# A minibinder interface with a helical target

## The starting design

The target is a Flavobacteriaceae protein annotated as biogenesis of lysosome-related organelles complex 1 subunit 5.

Target sequence: MEEVATNHIGLEAFHRESRKWISQLDFTADEITFFNHLLHSYVFEPDTPGLFQTLQKHQREIDLTRTKCVEMKRALLEHENQLSGLMEISSKTLDKAYQQHHLQFKEQMEECMRSFQKLKAEIFAYGQQILKKRHRRG

Starting binder: SMEEIRQLFKQYVEAYKKGEQNSPEAREVLKKINEILKGMDDEDDLEEVLKLALELLKVTEEQEEKAAQ

Computed backbone of the complex, before any changes:
């Protein structure tokens, strides 16, 4: 009895957390659109081979992040569908497997957000270099 | 207009400082910024957008440091 009641409380918490992650992924996709615009604008054009290589690297990293967000959102939506089935079936063994899968999503989300913040810092450094070079040319 | 995009960036930065960057309101602000960027081709305007984006990125880094403390 106690383990079943604990599992229902946990399933509601999993639902809320999954919805939060989906929202974070949607937000990240909107930011990716913004950075993609910047990285392809002519104001970001490099004037050295080293800056050109750096720009191309950031453009690829943005594309990879976009792909990862799409894949994670699809997987999270399926994860939510499985949760609905679990709430209809009071199965104690399924709750443990679901919990382990949910913890894997938690780790993936934390790494995804950390990696994206690192990428934003790299874009910041690139943008500062571009701004300095534009001032020197003027 | 450049005044419009400056106000939108200001709104977005303030949302970030409050931890509200994932809100529906903040997402609408970012979408409007993206729409204005699509039509922008003036070099001086784009340079100012670069400066605004750098300010935003600095704020995101500062918020990450606060969360680590």
């Amino acid at each position: 009895m106690e383990e079943v009641a604990t599992n229902h409380i946990g399933l509601e918490a999993f639902h809320r957390e999954s919805r939060k992650w989906i929202s974070q992924l949607d937000f990240t996709a909107d930011e990716i659109t913004f950075f993609n615009h910047l990285l392809h604008s002519y104001v970001f054009e490099p004037d050295t081979p080293g800056l050109f290589q750096t720009l191309q690297k950031h453009q690829r990293e943005i594309d990879l992040t976009r792909t990862k967000c799409v894949e994670m959102k699809r997987a999270l939506l399926e994860h939510e569908n499985q949760l609905s089935g679990l709430m209809e079936i009071s199965s104690k063994t399924l709750d443990k497997a679901y919990q382990q899968h949910h913890l894997q999503f938690k780790e993936q989300m934390e790494e995804c957000m950390r990696s994206f913040q690192k990428l934003k810092a790299e874009i910041f450094a690139y943008g500062q270099q571009i701004l300095k070079k534009r001032h020197r040319r003027g | 207009s450049m005044e419009e995009i400056r106000q939108l960036f200001k709104q977005y930065v303030e949302a970030y400082k409050k931890g509200e960057q994932n809100s529906p309101e903040a997402r609408e602000v970012l979408k409007k910024i993206n729409e204005i960027l699509k039509g922008m081709d003036d070099e001086d305007d784009l340079e100012e957008v670069l400066k605004l984006a750098l300010e935003l990125l600095k704020v995101t880094e500062e918020q990450e440091e606060k969360a680590a403390q």

All structures described here, and all gains, losses and ties in binding, are computed rather than measured.

The 69-residue binder lays three helices against a largely helical surface. Helix 1 presents Tyr12 and Tyr16 to target Phe27 and Glu31. Helix 2 pairs Arg27 with target Asp30 and gathers nonpolar side chains around target Phe34. Helix 3 runs from the target's Tyr42–Phe44 loop past its Leu131 and Phe124 to its Gln117. Each step mutates the running best and is compared with it. Mutations always refer to the binder, and the residues they contact belong to the target.

## Helix 3 and the neighboring contacts

The first step, Leu57Ile/Lys58Arg/Thr60Ser, is predicted to leave binding about the same. Ile57 keeps the leucine's contacts with target Phe35, Lys120 and Phe124, as suits an exchange of similar nonpolar side chains. Arg58 only grazes Phe124, and Ser60 lacks the threonine's hydrogen bond to target Gln117. The starting design remains the running best.

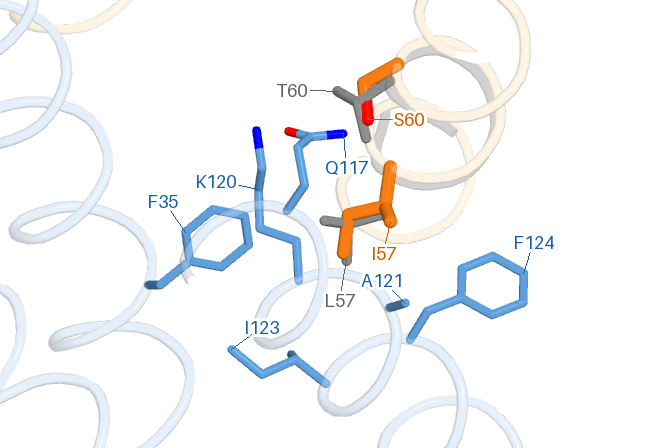
Leu57Ile and Thr60Ser near target Phe35, Gln117, Lys120 and Phe124, with old side chains gray, new ones orange and target residues blue. The close-ups each come from a single predicted structure, whose polar contacts are dashed; a bond that most other predictions lack is treated as absent in the text.

For Gln21His/Leu50Ala, the computed effect on binding is favorable. In the loop after helix 1, His21 gives up the glutamine's contact with target Phe27. On helix 3, Ala50 keeps target Leu131 and trades Phe44 for Val43, while binder Glu43 loses its salt bridge to target Arg134. A smaller residue at 50 may let the helix settle more easily, but the contacts do not explain the gain. Both mutations are carried forward.

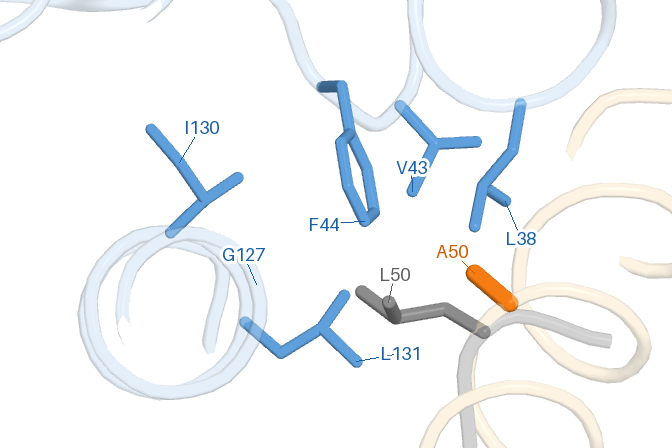
Leu50Ala beside target Val43, Phe44 and Leu131.

In the Arg27Leu/Glu47Leu/Leu54Lys variant, the predicted hold on the target is far weaker, and no reliable pose emerges. Arg27 had formed salt bridges with target Asp26 and Asp30, which leucine cannot make, whereas Glu47 had been only marginally engaged. Leu54 had rested on target Phe124, Gly127, Gln128 and Leu131, a mostly nonpolar patch that probably suits a charged lysine poorly. The variant is dropped.

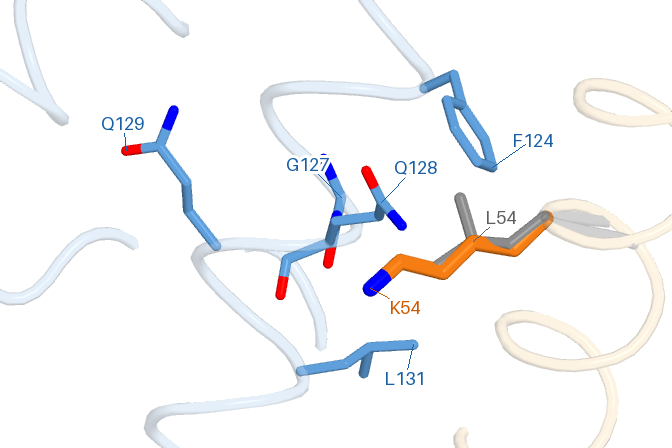
Leu54Lys, overlaid on the earlier design's pose, near target Phe124, Gly127, Gln128 and Leu131.

Modelling of Leu30Val/Leu57Ile/Glu64Tyr indicates improved binding. Val30, on helix 2, keeps target Asp30 and exchanges Glu31 for Phe27, while binder Tyr12 and Tyr16 both gain packing against Glu31. Ile57 touches the same residues as the leucine did. Tyr64 extends the reach of helix 3 from target Gln117 to Arg114, where an aromatic ring can lie against a long, positively charged side chain. Their separate contributions are unresolved, and all three mutations join the running best.

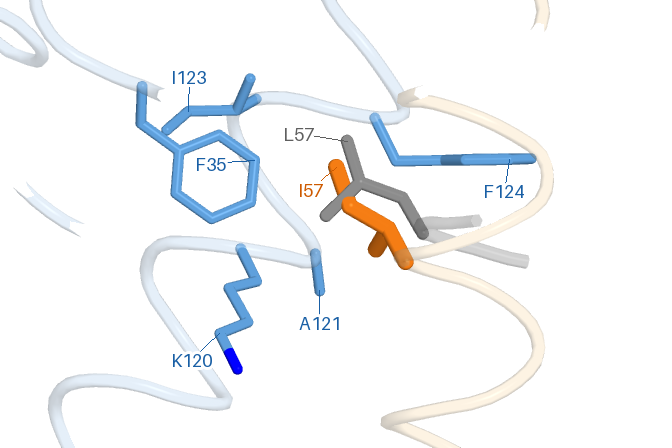
Leu57Ile among target Phe35, Lys120, Ile123 and Phe124.

## The loop beside target Ser23 and Gln24

Consider next Asn22Gln/Lys51Glu, which is expected to worsen binding. Binder Asn22 packs against target Ser23 and Gln24, with a backbone hydrogen bond to Ser23. The longer glutamine keeps that bond but loses the Ser23 packing. Glu51, on helix 3, adds a hydrogen bond to target His135 and firmer contact with Leu131, so new contacts do not guarantee a better prediction. Neither mutation is kept.

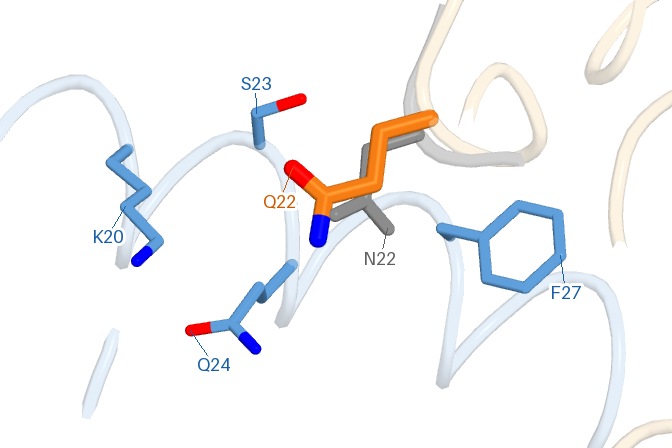
Asn22Gln near target Ser23, Gln24 and Phe27.

The predicted effect of Asn22Gln/Tyr64Glu is strongly unfavorable. Gln22 shifts toward target Phe27 and loses Ser23 altogether. Glu64 still meets target Gln117 but no longer touches Arg114, despite its complementary charge, which suggests that the ring's broad surface is more useful here. The running best is unchanged.

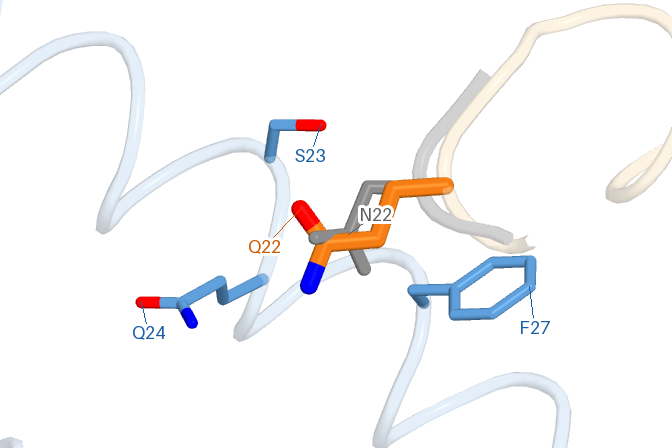
Asn22Gln with target Ser23, Gln24 and Phe27.

With Asn22Gln/Lys31Arg/Glu61Leu, the modelled hold on the target is much weaker. Gln22 hydrogen-bonds to target Ser23, but Arg31 loses the lysine's contact with target Asp30. Leu61 gains packing against target Gln117, Lys120 and Ala121. Meanwhile binder Tyr12 loses its hydrogen bond to target Glu31, and both helix 1 tyrosines stop packing there. Gains along helix 3 may thus come at the expense of helix 1, and the variant is set aside.

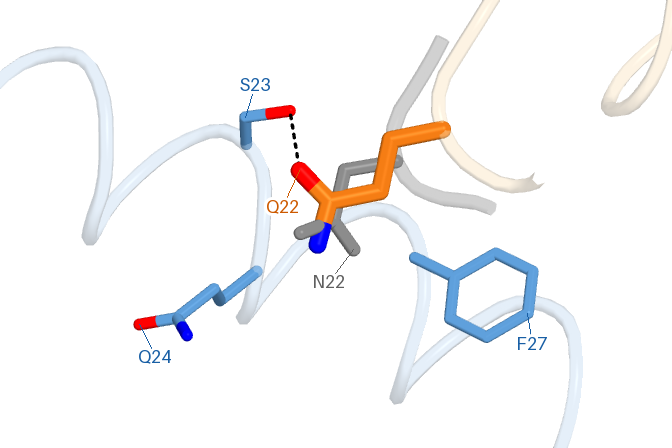
Asn22Gln alongside target Ser23, Gln24 and Phe27.

## Helix 2 and its surroundings

The calculation for Arg27Tyr/Asn34Thr/Thr60Arg gives severely impaired binding, with no dependable placement of the binder. Tyrosine cannot replace the salt bridges from Arg27 to target Asp26 and Asp30. Asn34 had hydrogen-bonded to the target backbone at Asp30 and Phe34, which the shorter threonine may not reach. Arg60 puts a bulky positive group near target Lys120, where threonine had bonded to Gln117. Any of these could contribute, and none is retained.

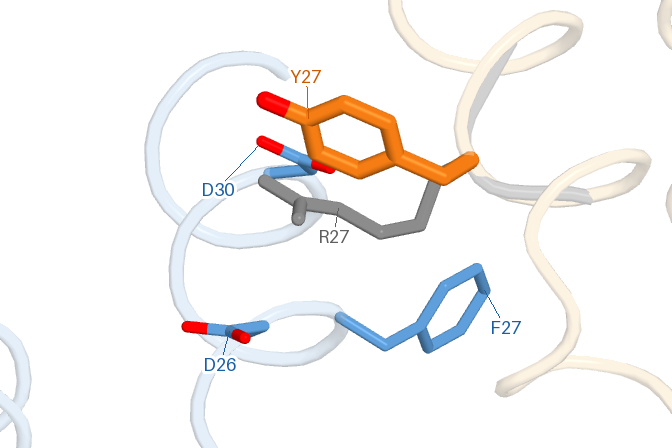
Arg27Tyr, overlaid on the earlier design's pose, near target Asp26, Phe27 and Asp30.

Asn22Asp/Glu43Asp/Ala53Phe is predicted to worsen binding greatly. Asp22 bonds to target Ser23 but leaves Gln24. The shorter Asp43 loses both the hydrogen bond to target Tyr42 and the salt bridge to Arg134. Phe53 extends beyond target Phe34 to Phe35 and Leu38, yet binder Tyr16 loses its hydrogen bond to target Glu31. The large ring may wedge the surfaces apart. The running best stands.

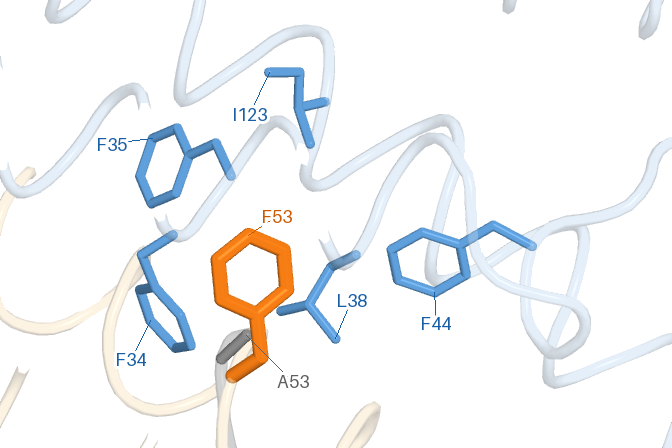
Ala53Phe among target Phe34, Phe35 and Leu38.

For Asn22Gln/Gly39Asn, the computed effect is unfavorable. Gln22 again exchanges target Ser23 for Phe27. Position 39, at the end of helix 2, makes no lasting target contact with either side chain. The loop mutation is therefore the more visible cause, although replacing glycine could also strain the turn into helix 3. Both are discarded.

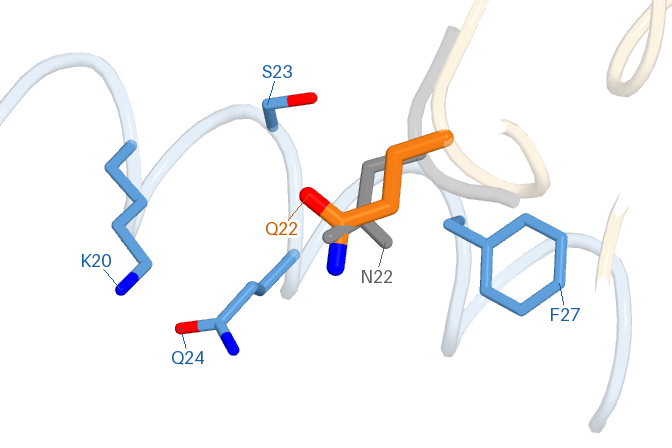
Asn22Gln near target Lys20, Ser23, Gln24 and Phe27.

In the Asn22Gln/Lys31Arg variant, the hold on the target is predicted to be weaker, and it is not adopted. Gln22 loses target Ser23 and Arg31 loses target Asp30. The same pair fares worse still when Glu61Leu accompanies it, so that leucine appears costly in this background despite its extra packing.

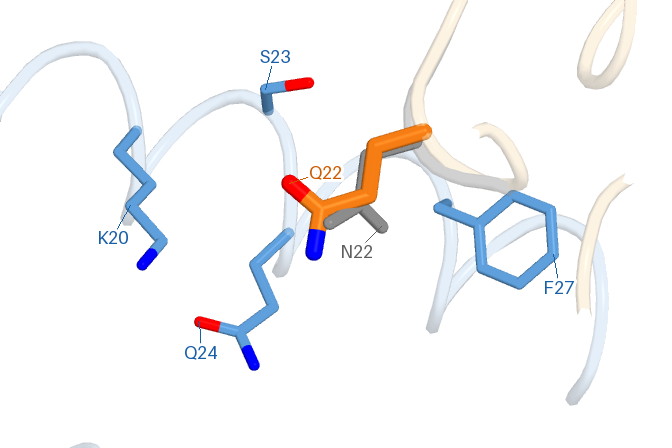
Asn22Gln facing target Lys20, Ser23, Gln24 and Phe27.

## Helix 1 and the pocket around target Phe124

Modelling Phe9Tyr/Tyr12Arg/Ile57Ala yields heavily impaired binding and no trustworthy pose. Tyr9 adds a hydroxyl where phenylalanine had packed against target Phe34. Arg12 removes a ring that lay on target Phe27 and whose hydroxyl bonded to Glu31. Ala57 is probably too small to fill the space between target Phe35, Lys120, Ile123 and Phe124. The mutations are not carried forward.

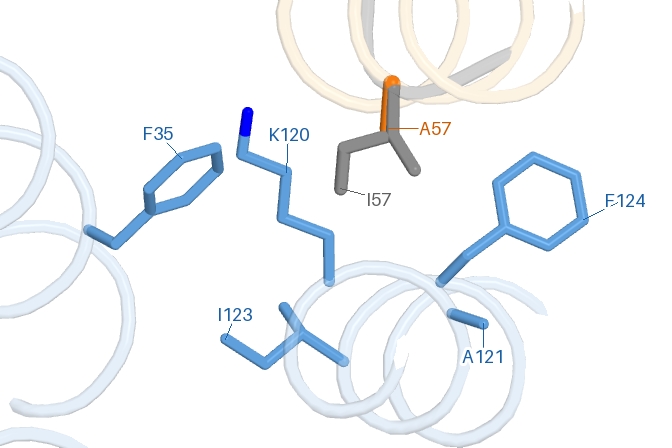
Ile57Ala, overlaid on the earlier design's pose, near target Phe35, Lys120, Ile123 and Phe124.

Now take Ile57Asp/Glu61Leu, which is expected to weaken binding. Asp57 retains only target Phe124 from the isoleucine's pocket, consistent with a short, charged group fitting poorly among nonpolar side chains. Leu61, like the glutamate before it, merely brushes target Gln117. The running best stays in place.

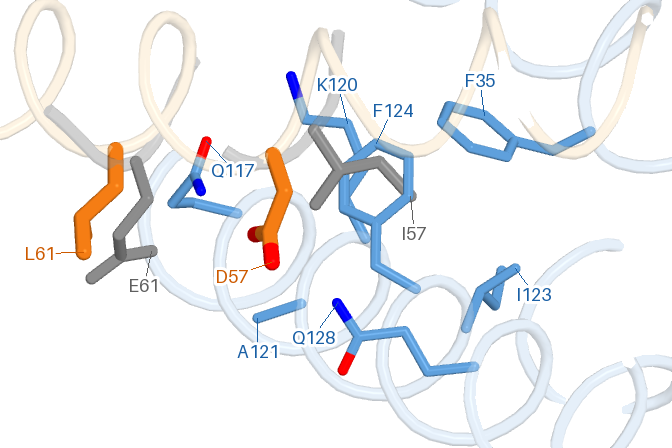
Ile57Asp and Glu61Leu near target Phe35, Gln117, Ile123 and Phe124.

The predicted effect of Tyr16Arg/Ala26Ile/Glu61Asp is very unfavorable. Tyr16 had packed against target Phe27 and Glu31 and hydrogen-bonded to Glu31 and Lys120, linking two target helices. Arg16 keeps only a faint touch on Phe27. Ile26 adds packing on that ring, apparently without compensating. Asp61 stays marginal, while binder Thr60 loses its bond to target Gln117. The variant is dropped.

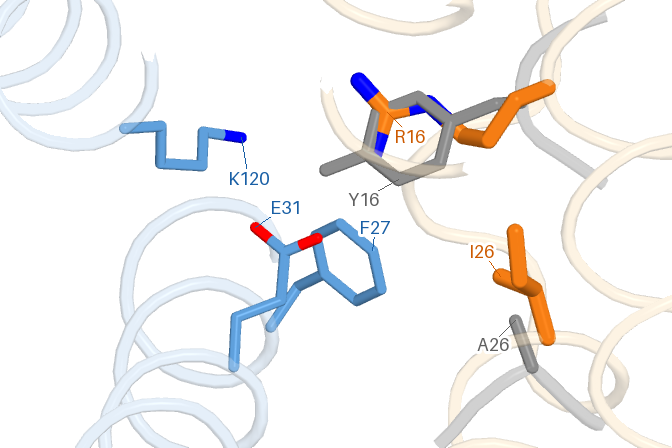
Tyr16Arg and Ala26Ile around target Phe27, Glu31 and Lys120.

With Ile57Met/Glu61Asp, the computed hold is far weaker. Met57 keeps target Phe35, Ile123 and Phe124 but loses Lys120, and Asp61 only skims target Gln117 and Ala121. These small contact changes do not account for so large a decline. Methionine's flexibility or aspartate's low helix propensity may contribute. Neither mutation is kept.

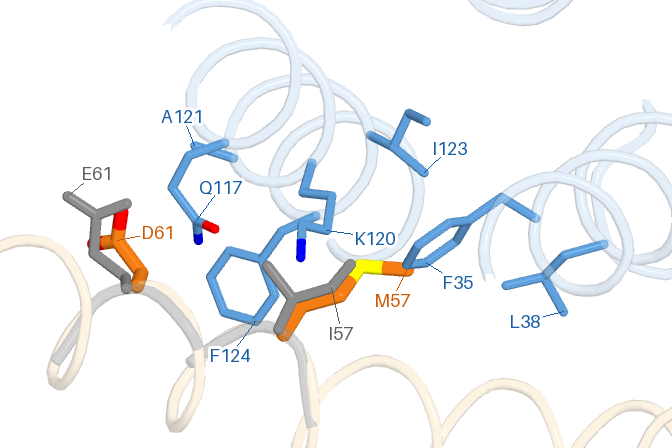
Ile57Met and Glu61Asp near target Phe35, Gln117, Lys120 and Phe124.

## Along helix 3

The model gives Thr60Ile/Tyr64Glu greatly impaired binding. Ile60 packs against target Lys120 but has no hydroxyl to bond with Gln117, and Glu64 again loses target Arg114. The Thr60 bond was also lost in the neutral first step, which makes the missing tyrosine the likelier cause, though the pair does not separate them. The running best is unchanged.

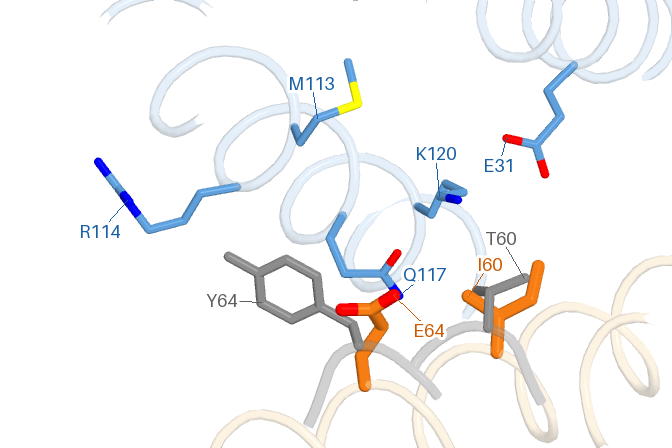
Thr60Ile and Tyr64Glu near target Arg114, Gln117 and Lys120.

Phe9Tyr/Leu46Phe/Leu54Phe is expected to worsen binding sharply, and its pose is too uncertain to read contacts from. Leu46 had fitted against target Tyr42 and Val43, and Leu54 over Gly127 between Phe124 and Leu131. Larger, rigid rings may crowd these sites, while Tyr9 again brings a polar group toward target Phe34. All three are discarded.

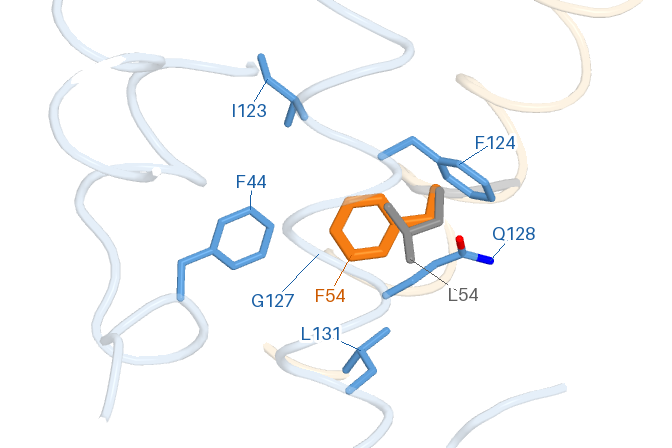
Leu54Phe near target Phe124, Gly127, Gln128 and Leu131.

For Ala50Leu/Ile57Leu/Tyr64Glu, which restores three starting residues, the computed effect is strongly unfavorable. Leu50 regains target Phe44, but Leu57 loses Ile123 and Glu64 loses Arg114. The result supports the helix 3 residues of the running best as a set, and they are retained.

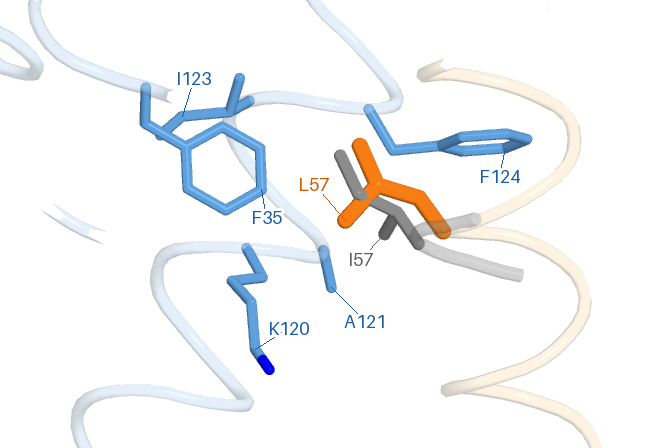
Ile57Leu among target Phe35, Lys120, Ile123 and Phe124.

In the Ala53Asp/Tyr64Leu variant, the predicted hold is much weaker, with no well-defined pose. Asp53 would put a charge against target Phe34, where alanine had offered a small nonpolar surface. Leu64 lacks the ring that spanned target Arg114 and Gln117. This variant is also set aside.

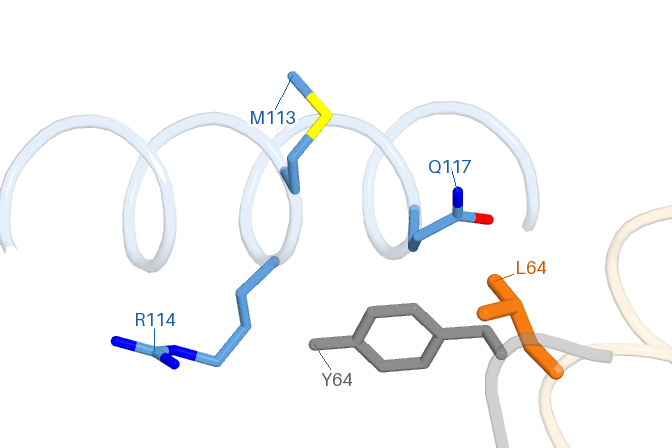
Tyr64Leu near target Met113, Arg114 and Gln117.

## The resulting complex

The best design overall comes from the fourth step and carries Gln21His/Leu30Val/Leu50Ala/Leu57Ile/Glu64Tyr. It is predicted to bind far better than the start, with a confidently modelled interface. In this complex, binder His21 does contact target Phe27, and binder Glu43 again pairs with target Arg134.

Final binder: SMEEIRQLFKQYVEAYKKGEHNSPEAREVVKKINEILKGMDDEDDLEEVAKLALELIKVTEEQYEKAAQ

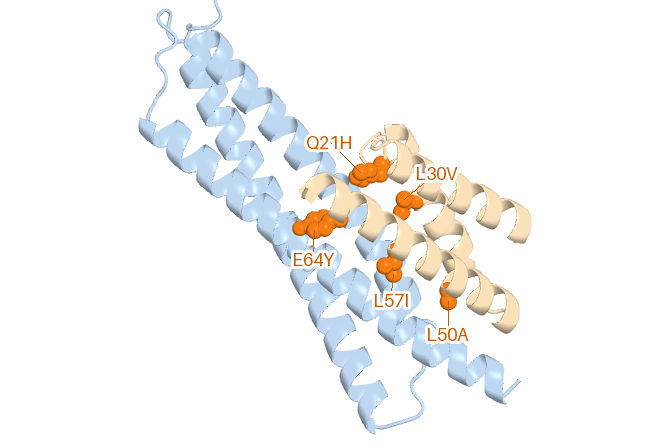
The whole final complex, with the target pale blue, the binder pale orange and side chains that differ from the start shown as orange spheres.

## What the target wants from a binder

Because the mutations come in groups, preferences at single positions are inferences. The predictions favor a closely fitted nonpolar center, with binder Phe9, Ile33, Leu37 and a small Ala53 around target Phe34. Along helix 3 they favor Leu46 at the target loop, a small Ala50 beside target Leu131, Leu54 over target Gly127, and Ile57 between target Phe35 and Phe124.

Around this center, they favor tyrosines at binder positions 12 and 16, whose rings meet target Phe27 and whose hydroxyls can bond to Glu31, with a compact Val30 nearby. A further tyrosine at 64 covers target Arg114 and Gln117. The favored polar residues are Asn22 at target Ser23, Arg27 at target Asp26 and Asp30, Asn34 against the target backbone, and Glu43 at target Tyr42 and Arg134.

The predictions disfavor variants that put charge at binder positions 53, 54 or 57, add rings at 46, 53 or 54, lengthen Asn22, shorten Glu61 or replace the interface tyrosines. Extra contacts are a poor guide on their own, particularly when they coincide with a looser fit of helix 1 against target Glu31.